The target is bacterial dihydroneopterin aldolase.

Target sequence: MTKGIPPSSVRADDLSSDEIVIENLLVDTHIGVLDSEKGRTQKVCFNVSIRTVPGYAETVRDTGAYVSYADTVLFIEEKARFGAHVELVETWAEDVAAFVLRNPLAEEVSVRVTKSEIFQNAQGVGISIRRRRTAP

Starting binder sequence: MSEEERRKLMQEFFRLLDELAERDPGLSAKFYSILFAGRRAGEEAHAKAAQILIEAIKEILAQ

Computed backbone of the complex, before any changes:
Amino acid sequence: MTKGIPPSSVRADDLSSDEIVIENLLVDTHIGVLDSEKGRTQKVCFNVSIRTVPGYAETVRDTGAYVSYADTVLFIEEKARFGAHVELVETWAEDVAAFVLRNPLAEEVSVRVTKSEIFQNAQGVGISIRRRRTAP
Amino acid sequence: MSEEERRKLMQEFFRLLDELAERDPGLSAKFYSILFAGRRAGEEAHAKAAQILIEAIKEILAQ
Repeated sequence: MTKGIPPSSVRADDLSSDEIVIENLLVDTHIGVLDSEKGRTQKVCFNVSIRTVPGYAETVRDTGAYVSYADTVLFIEEKARFGAHVELVETWAEDVAAFVLRNPLAEEVSVRVTKSEIFQNAQGVGISIRRRRTAP
Repeated sequence: MSEEERRKLMQEFFRLLDELAERDPGLSAKFYSILFAGRRAGEEAHAKAAQILIEAIKEILAQ
């Protein structure tokens, strides 16, 4: 059972794109500008949403190429474990977005990176960015 | 291999793949996928795969 198709004035990219999601990925991360943050990790929460190109399901069926959410999770986990200290959540968000958009089947990515341990009454504080593939 | 040696290895891997991505982002993403597919075989196998891929990337970049 499929949901109804919107009226004919809807743009094609609103109808043809699926999103691949990573929700609330919590990772021990070397991050922050403060001296008290250096030399240790803190919990950082990653939320990633990847909008695929129009015709994605057919491309996967025809070629086997796809956008792997597992690769994005592993990129984040490996970079957090082995990477150098990153001062800003903005830098992390850009790095994740750039990684995702290396796949030609990823049209747009939204990345939210939040420090989860900064304020007792906040679940997290940080940045959310949205980046689109630039034309070839 | 020590944790420090593994950290240096992985930082070199990341640097080389960022450099490769400037010329061929699709290939860079594929090399990440290959490394990550091997991760389940264990830490030593993961590190060995990284070493092999680093050499391949260096040869590509030298062309």

All structures and effects on binding described here are computed predictions, not measurements.

## Round 1: F14->M

Binder F14, in the first helix, lies against target E78 and K79. With F14->M, predicted affinity is higher, and the variant becomes the working design. Methionine keeps the contact with K79 and exchanges E78 for target F82. Its flexible, nonpolar chain may fit beside that aromatic ring better than a rigid phenylalanine does.

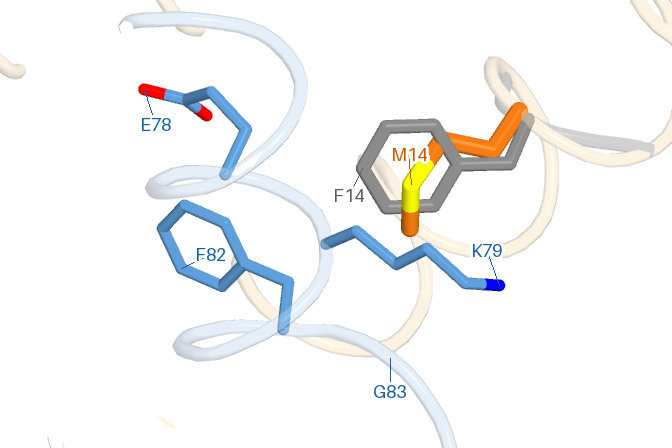
F14->M, with the old side chain in gray, the new one in orange, and target E78, K79, F82 and G83 in blue. Here and below, any dashes link polar atoms that lie close in one sampled model; the text follows the consensus of the predictions, so the two can differ.

## Round 2: D18->W

D18->W replaces a first-helix aspartate that forms a salt bridge with target R102. By the model, the variant is far less likely to bind, and D18 stays. No reliable placement on the target emerges. Losing the charge pair is a plausible cause, perhaps compounded by the bulk of tryptophan.

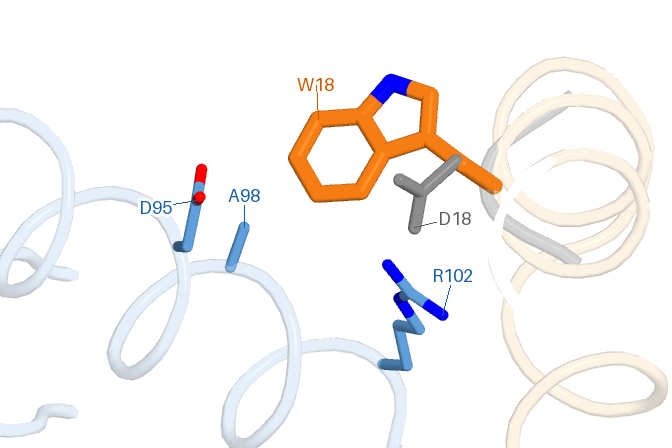
D18->W, with the variant overlaid on the earlier design's pose, near target D95, A98 and R102.

## Round 3: A21->I

Binder A21, a turn further along the first helix, also touches target R102. A21->I is predicted to destabilize the complex greatly and is dropped. The modelled arrangement is too uncertain to assign contacts, but a branched side chain may crowd the arginine where a methyl group fits.

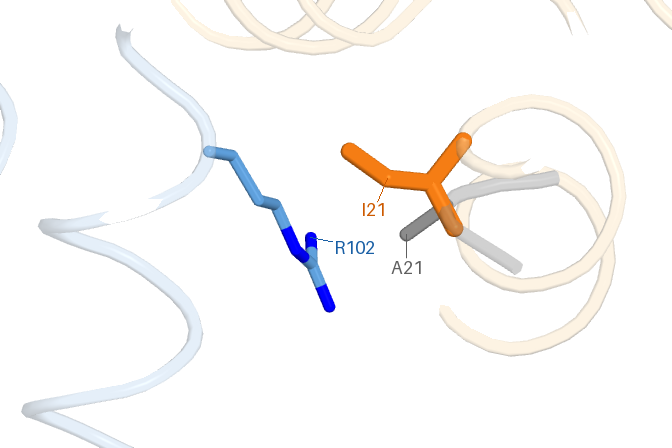
A21->I beside target R102.

## Round 4: D18->Y

D18->Y puts tyrosine in place of the binder aspartate paired with target R102. Predicted affinity is lower, so the working design is unchanged. The binder adopts a different pose, in which Y18 meets target A65, N103, P104 and L105 and hydrogen-bonds to N103 and the backbone of Y66. As with tryptophan, an aromatic ring appears to be a poor exchange for the salt bridge.

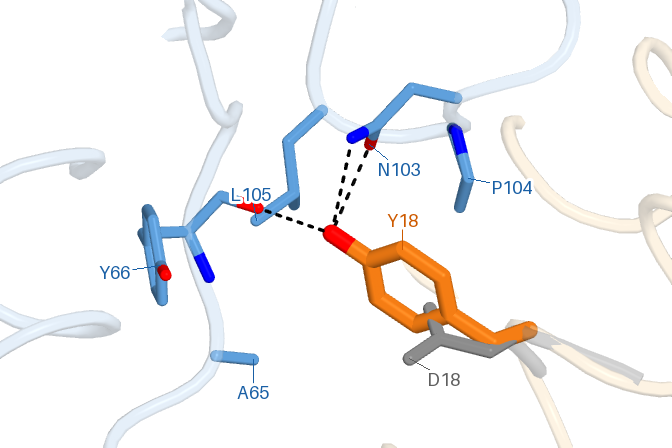
D18->Y, with the old binder overlaid on the new pose, among target A65, Y66, N103, P104 and L105.

## Round 5: P25->I

Binder P25 sits at the start of the second helix, against target R102. P25->I makes binding much less likely by the model and is not kept. The variant has no dependable pose. Proline's compact ring may both set the start of the helix and leave room for the arginine.

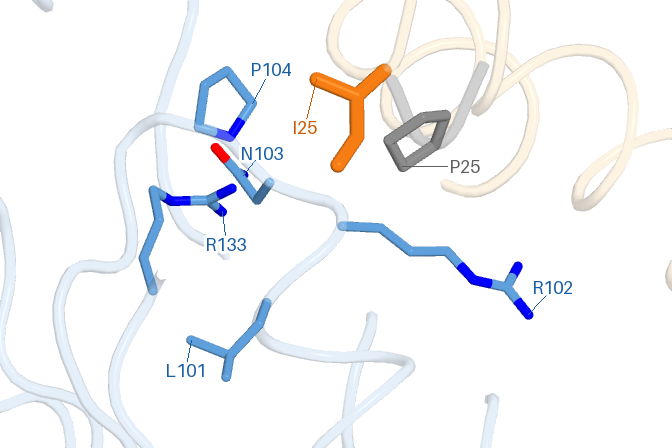
P25->I with target L101, R102, N103, P104 and R133.

## Round 6: Q11->N

Q11->N shortens a first-helix side chain that hydrogen-bonds to the backbone of target F82. Predicted affinity is far lower, and Q11 remains. The model cannot place this variant with confidence. Asparagine retains an amide capable of the same bond, and the contacts do not explain so large a loss.

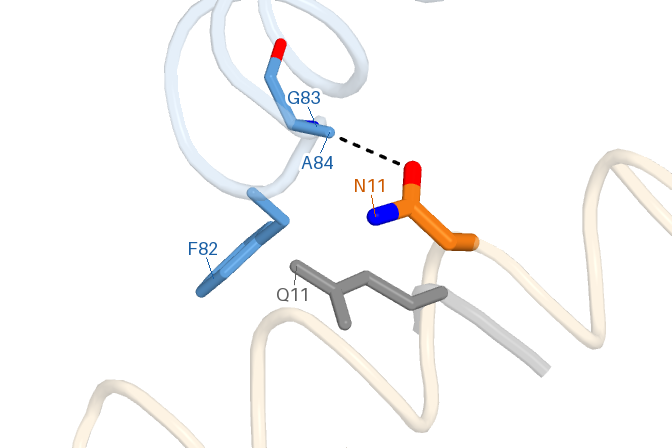
Q11->N near target F82, G83 and A84.

## Round 7: G26->E

Binder G26, early in the second helix, only grazes target R102. G26->E is predicted to stabilize the complex greatly and joins the working design. The glutamate rests against P104 in a target loop, with no salt bridge of its own. The gain may come from this added surface, and from replacing flexible glycine with an acidic residue, which suits the first turn of a helix.

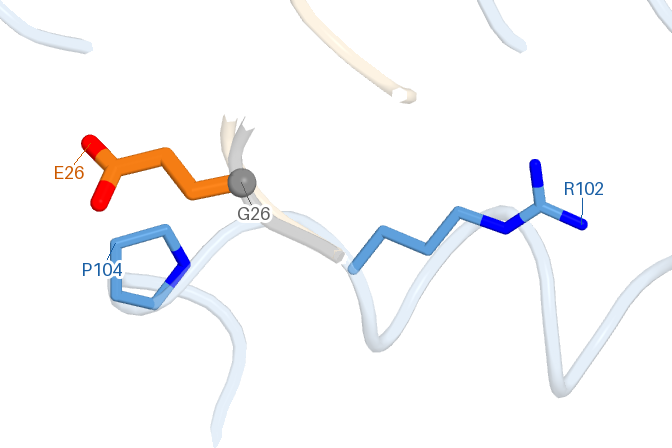
G26->E beside target R102 and P104.

## Round 8: S33->Y

In the binder's second helix, S33 hydrogen-bonds to target D71. With S33->Y, the design is far less likely to bind by the model, so serine is retained. The resulting pose is unreliable. Tyrosine also has a hydroxyl, but carries it at the end of a large ring, probably too far out to serve the same role.

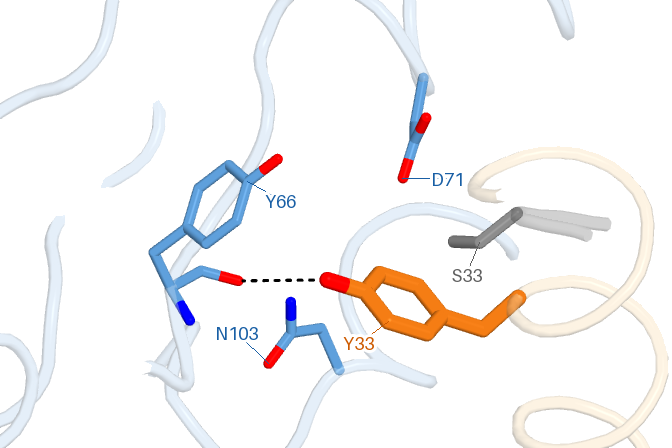
S33->Y with target Y66, D71 and N103.

## Round 9: Y32->E

Y32->E replaces a second-helix tyrosine that nestles against target F75 and F99. Predicted affinity falls steeply, and the substitution is discarded. No well-defined complex is obtained. A charged carboxylate is presumably a poor partner for two phenylalanines that an aromatic ring can cover.

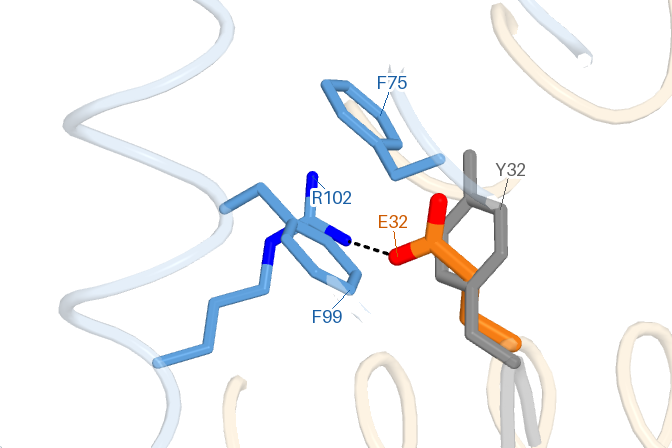
Y32->E near target F75, F99 and R102.

## Round 10: F36->L

Binder F36, in the second helix, lies along a target helix, touching D71, L74, F75 and E78. F36->L is predicted to destabilize the complex severely, and F36 stays. The model settles on no trustworthy placement. Leucine is hydrophobic too, but probably lacks the broad, flat face needed to span this surface.

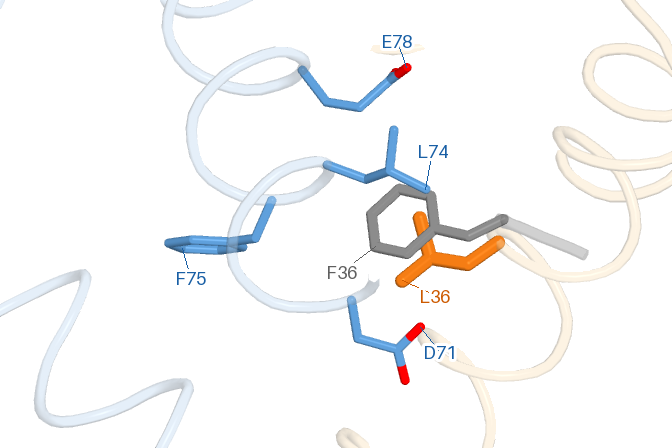
F36->L against target D71, L74, F75 and E78.

## Round 11: S28->E

S28->E changes a second-helix serine that hydrogen-bonds to target R102. Predicted affinity is much lower, and the working design keeps serine. E28 forms a salt bridge with R102, but binder D18 and A21 lose their contacts with that arginine, and binder E26 leaves target P104.

Elsewhere, binder M14 and F36 gain contacts with target E78 and F99, respectively, and binder R40 pairs with target D71. These additions do not compensate. The longer glutamate appears to compete for R102 and disrupt the group of residues already holding it.

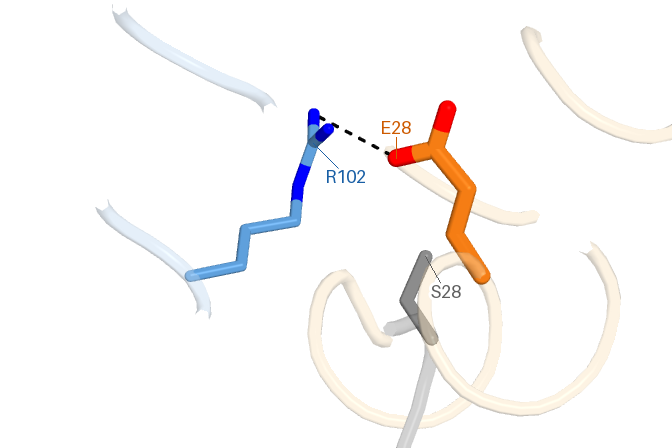
S28->E beside target R102.

## Round 12: Y32->L

Y32->L puts an aliphatic side chain where the binder's tyrosine meets target F75 and F99. By the model, binding is far less likely, and the variant is set aside. Its position on the target is uncertain. Together with the glutamate result, this suggests that the site favors the size and shape of a ring, and that hydrophobicity alone is insufficient.

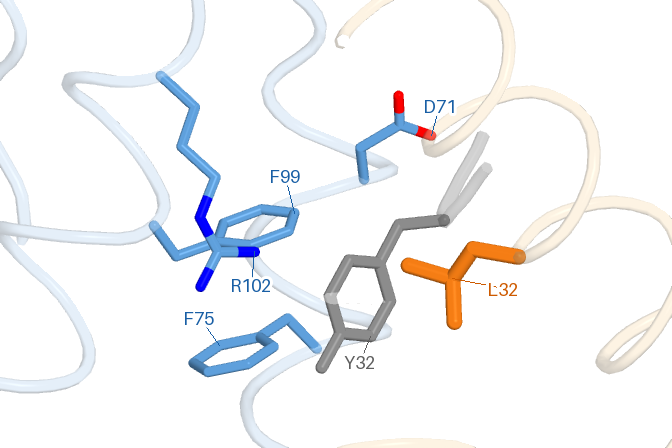
Y32->L with target D71, F75, F99 and R102.

## Round 13: L17->S

Binder L17, in the first helix, makes only marginal contact with target R102. L17->S raises predicted affinity and is carried forward. Serine is just as peripheral to R102, but H46 in the binder's third helix now hydrogen-bonds to target E78 and touches F82. The benefit seems indirect: a smaller residue may let the helices settle so that H46 reaches the target.

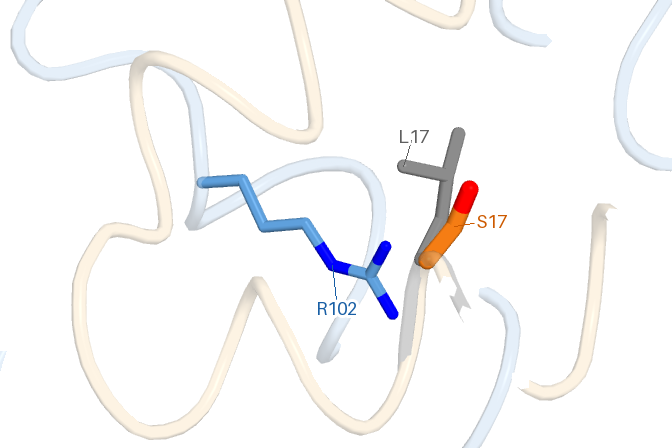
L17->S near target R102.

## Round 14: E26->D

E26->D shortens the binder side chain resting on target P104. Predicted affinity is about the same, and the working design keeps E26. Aspartate still reaches P104, which suggests that either acidic residue can supply what glycine lacks here.

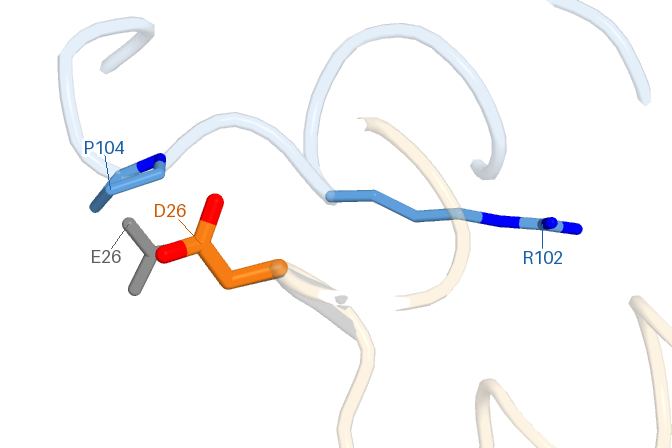
E26->D beside target R102 and P104.

## Round 15: Y32->E

Y32->E again removes the binder ring that contacts target F75 and F99, this time in a design containing S17. The substitution is predicted to destabilize the complex and is not adopted. E32 touches F99 and forms a salt bridge with target R102, but loses F75. The penalty is smaller than in round 9, yet the new charge pair apparently cannot replace the aromatic packing.

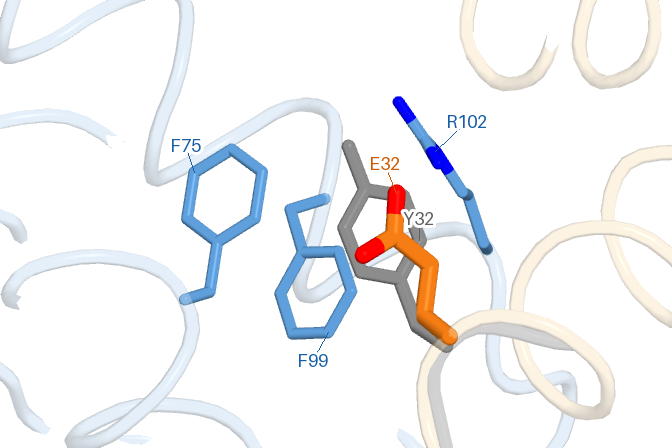
Y32->E among target F75, F99 and R102.

## Round 16: F36->M

F36->M puts a flexible chain in place of the binder ring spanning target D71, L74, F75 and E78. The variant is much less likely to bind by the model, so phenylalanine is retained. Of those partners, M36 keeps only L74. Binder H46 also loses target F82, although binder S17 gains a hydrogen bond to target R102. As with leucine, the likely problem is incomplete coverage of the target helix.

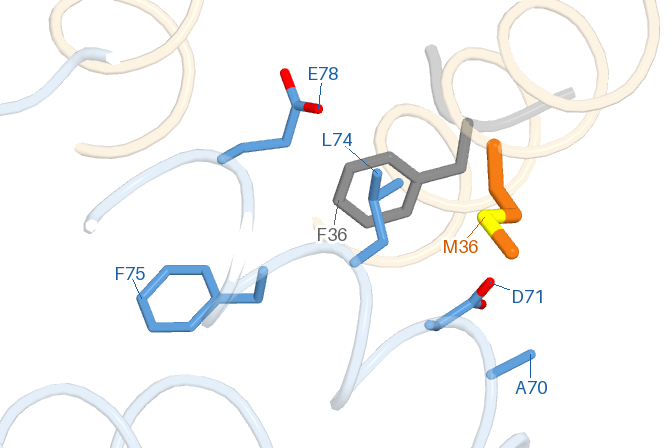
F36->M with target A70, D71, L74, F75 and E78.

## Round 17: Q11->N

Q11->N again shortens the binder amide bonded to the backbone of target F82, now with E26 and S17 present. Predicted affinity is essentially unchanged, and Q11 stays. N11 makes the same hydrogen bond, and binder R7 gains bonds to the backbones of target R81 and F82. The contrast with round 6 suggests that an interface better supported elsewhere can accommodate the shorter side chain.

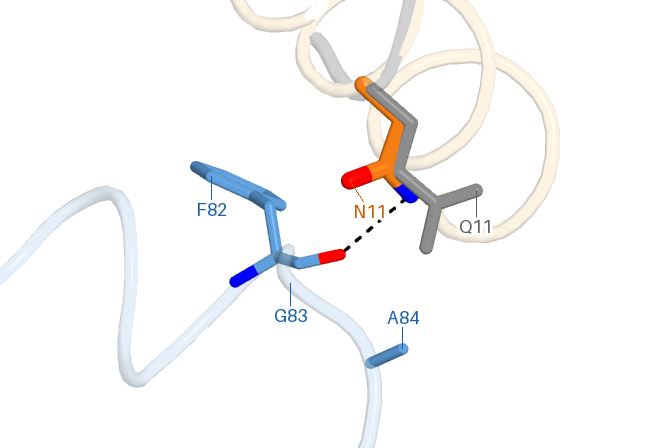
Q11->N beside target F82, G83 and A84.

## Round 18: R39->K

Binder R39, in the second helix, forms salt bridges with target E77 and E78. With R39->K, the design is about as likely to bind by the model, and arginine is kept. Lysine retains the bridge to E78 and touches target L74, but gives up E77 and sits near the like charge of target R81. Binder H46 loses its contact with target F82. The gains and losses may roughly cancel, with the positive charge beside E78 preserved.

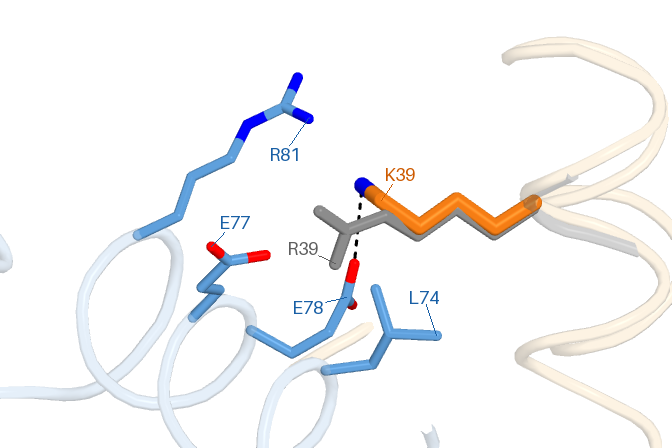
R39->K near target L74, E77, E78 and R81.

## The final design

The highest-ranked design in the series combines F14->M, G26->E and L17->S. Its predicted affinity is far higher than that of the starting binder, and its interface is modelled with confidence.

Final binder sequence: MSEEERRKLMQEFMRLSDELAERDPELSAKFYSILFAGRRAGEEAHAKAAQILIEAIKEILAQ

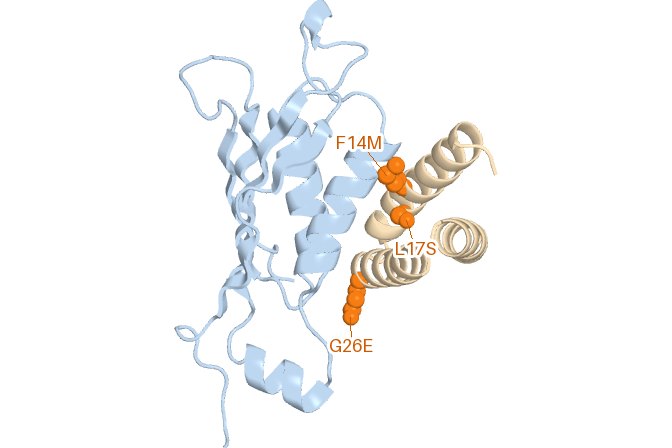
The whole final complex, with the target in pale blue, the binder in pale orange and the side chains that differ from the start as orange spheres.

## What the target wants from a binder

The predictions favor aromatic side chains at binder positions 32 and 36. Y32 covers target F75 and F99, while F36 spans target D71, L74, F75 and E78. Leucine at either position, glutamate at 32 and methionine at 36 all lower predicted affinity. Nearby, the small hydroxyl side chain of binder S33 is preferred over tyrosine beside target D71.

Around target R102, the predictions favor an acidic residue at binder position 18 together with compact A21, P25 and S28. Larger residues at these positions are best avoided, even when they offer a salt bridge of their own. Glutamate or aspartate at binder position 26 reaches target P104, and serine is preferred to leucine at 17, possibly because it brings binder H46 to target E78 and F82.

Near target F82, the model prefers methionine to phenylalanine at binder position 14. An amide at binder position 11 bonds to the target backbone, with glutamine the safer choice because asparagine is tolerated only in the later design. Either arginine or lysine at binder position 39 supplies a positive charge for target E78. Binder E3 and E43 pair with target R81, and binder R6, R7 and M10 lie against F82, but no substitution tests their contributions.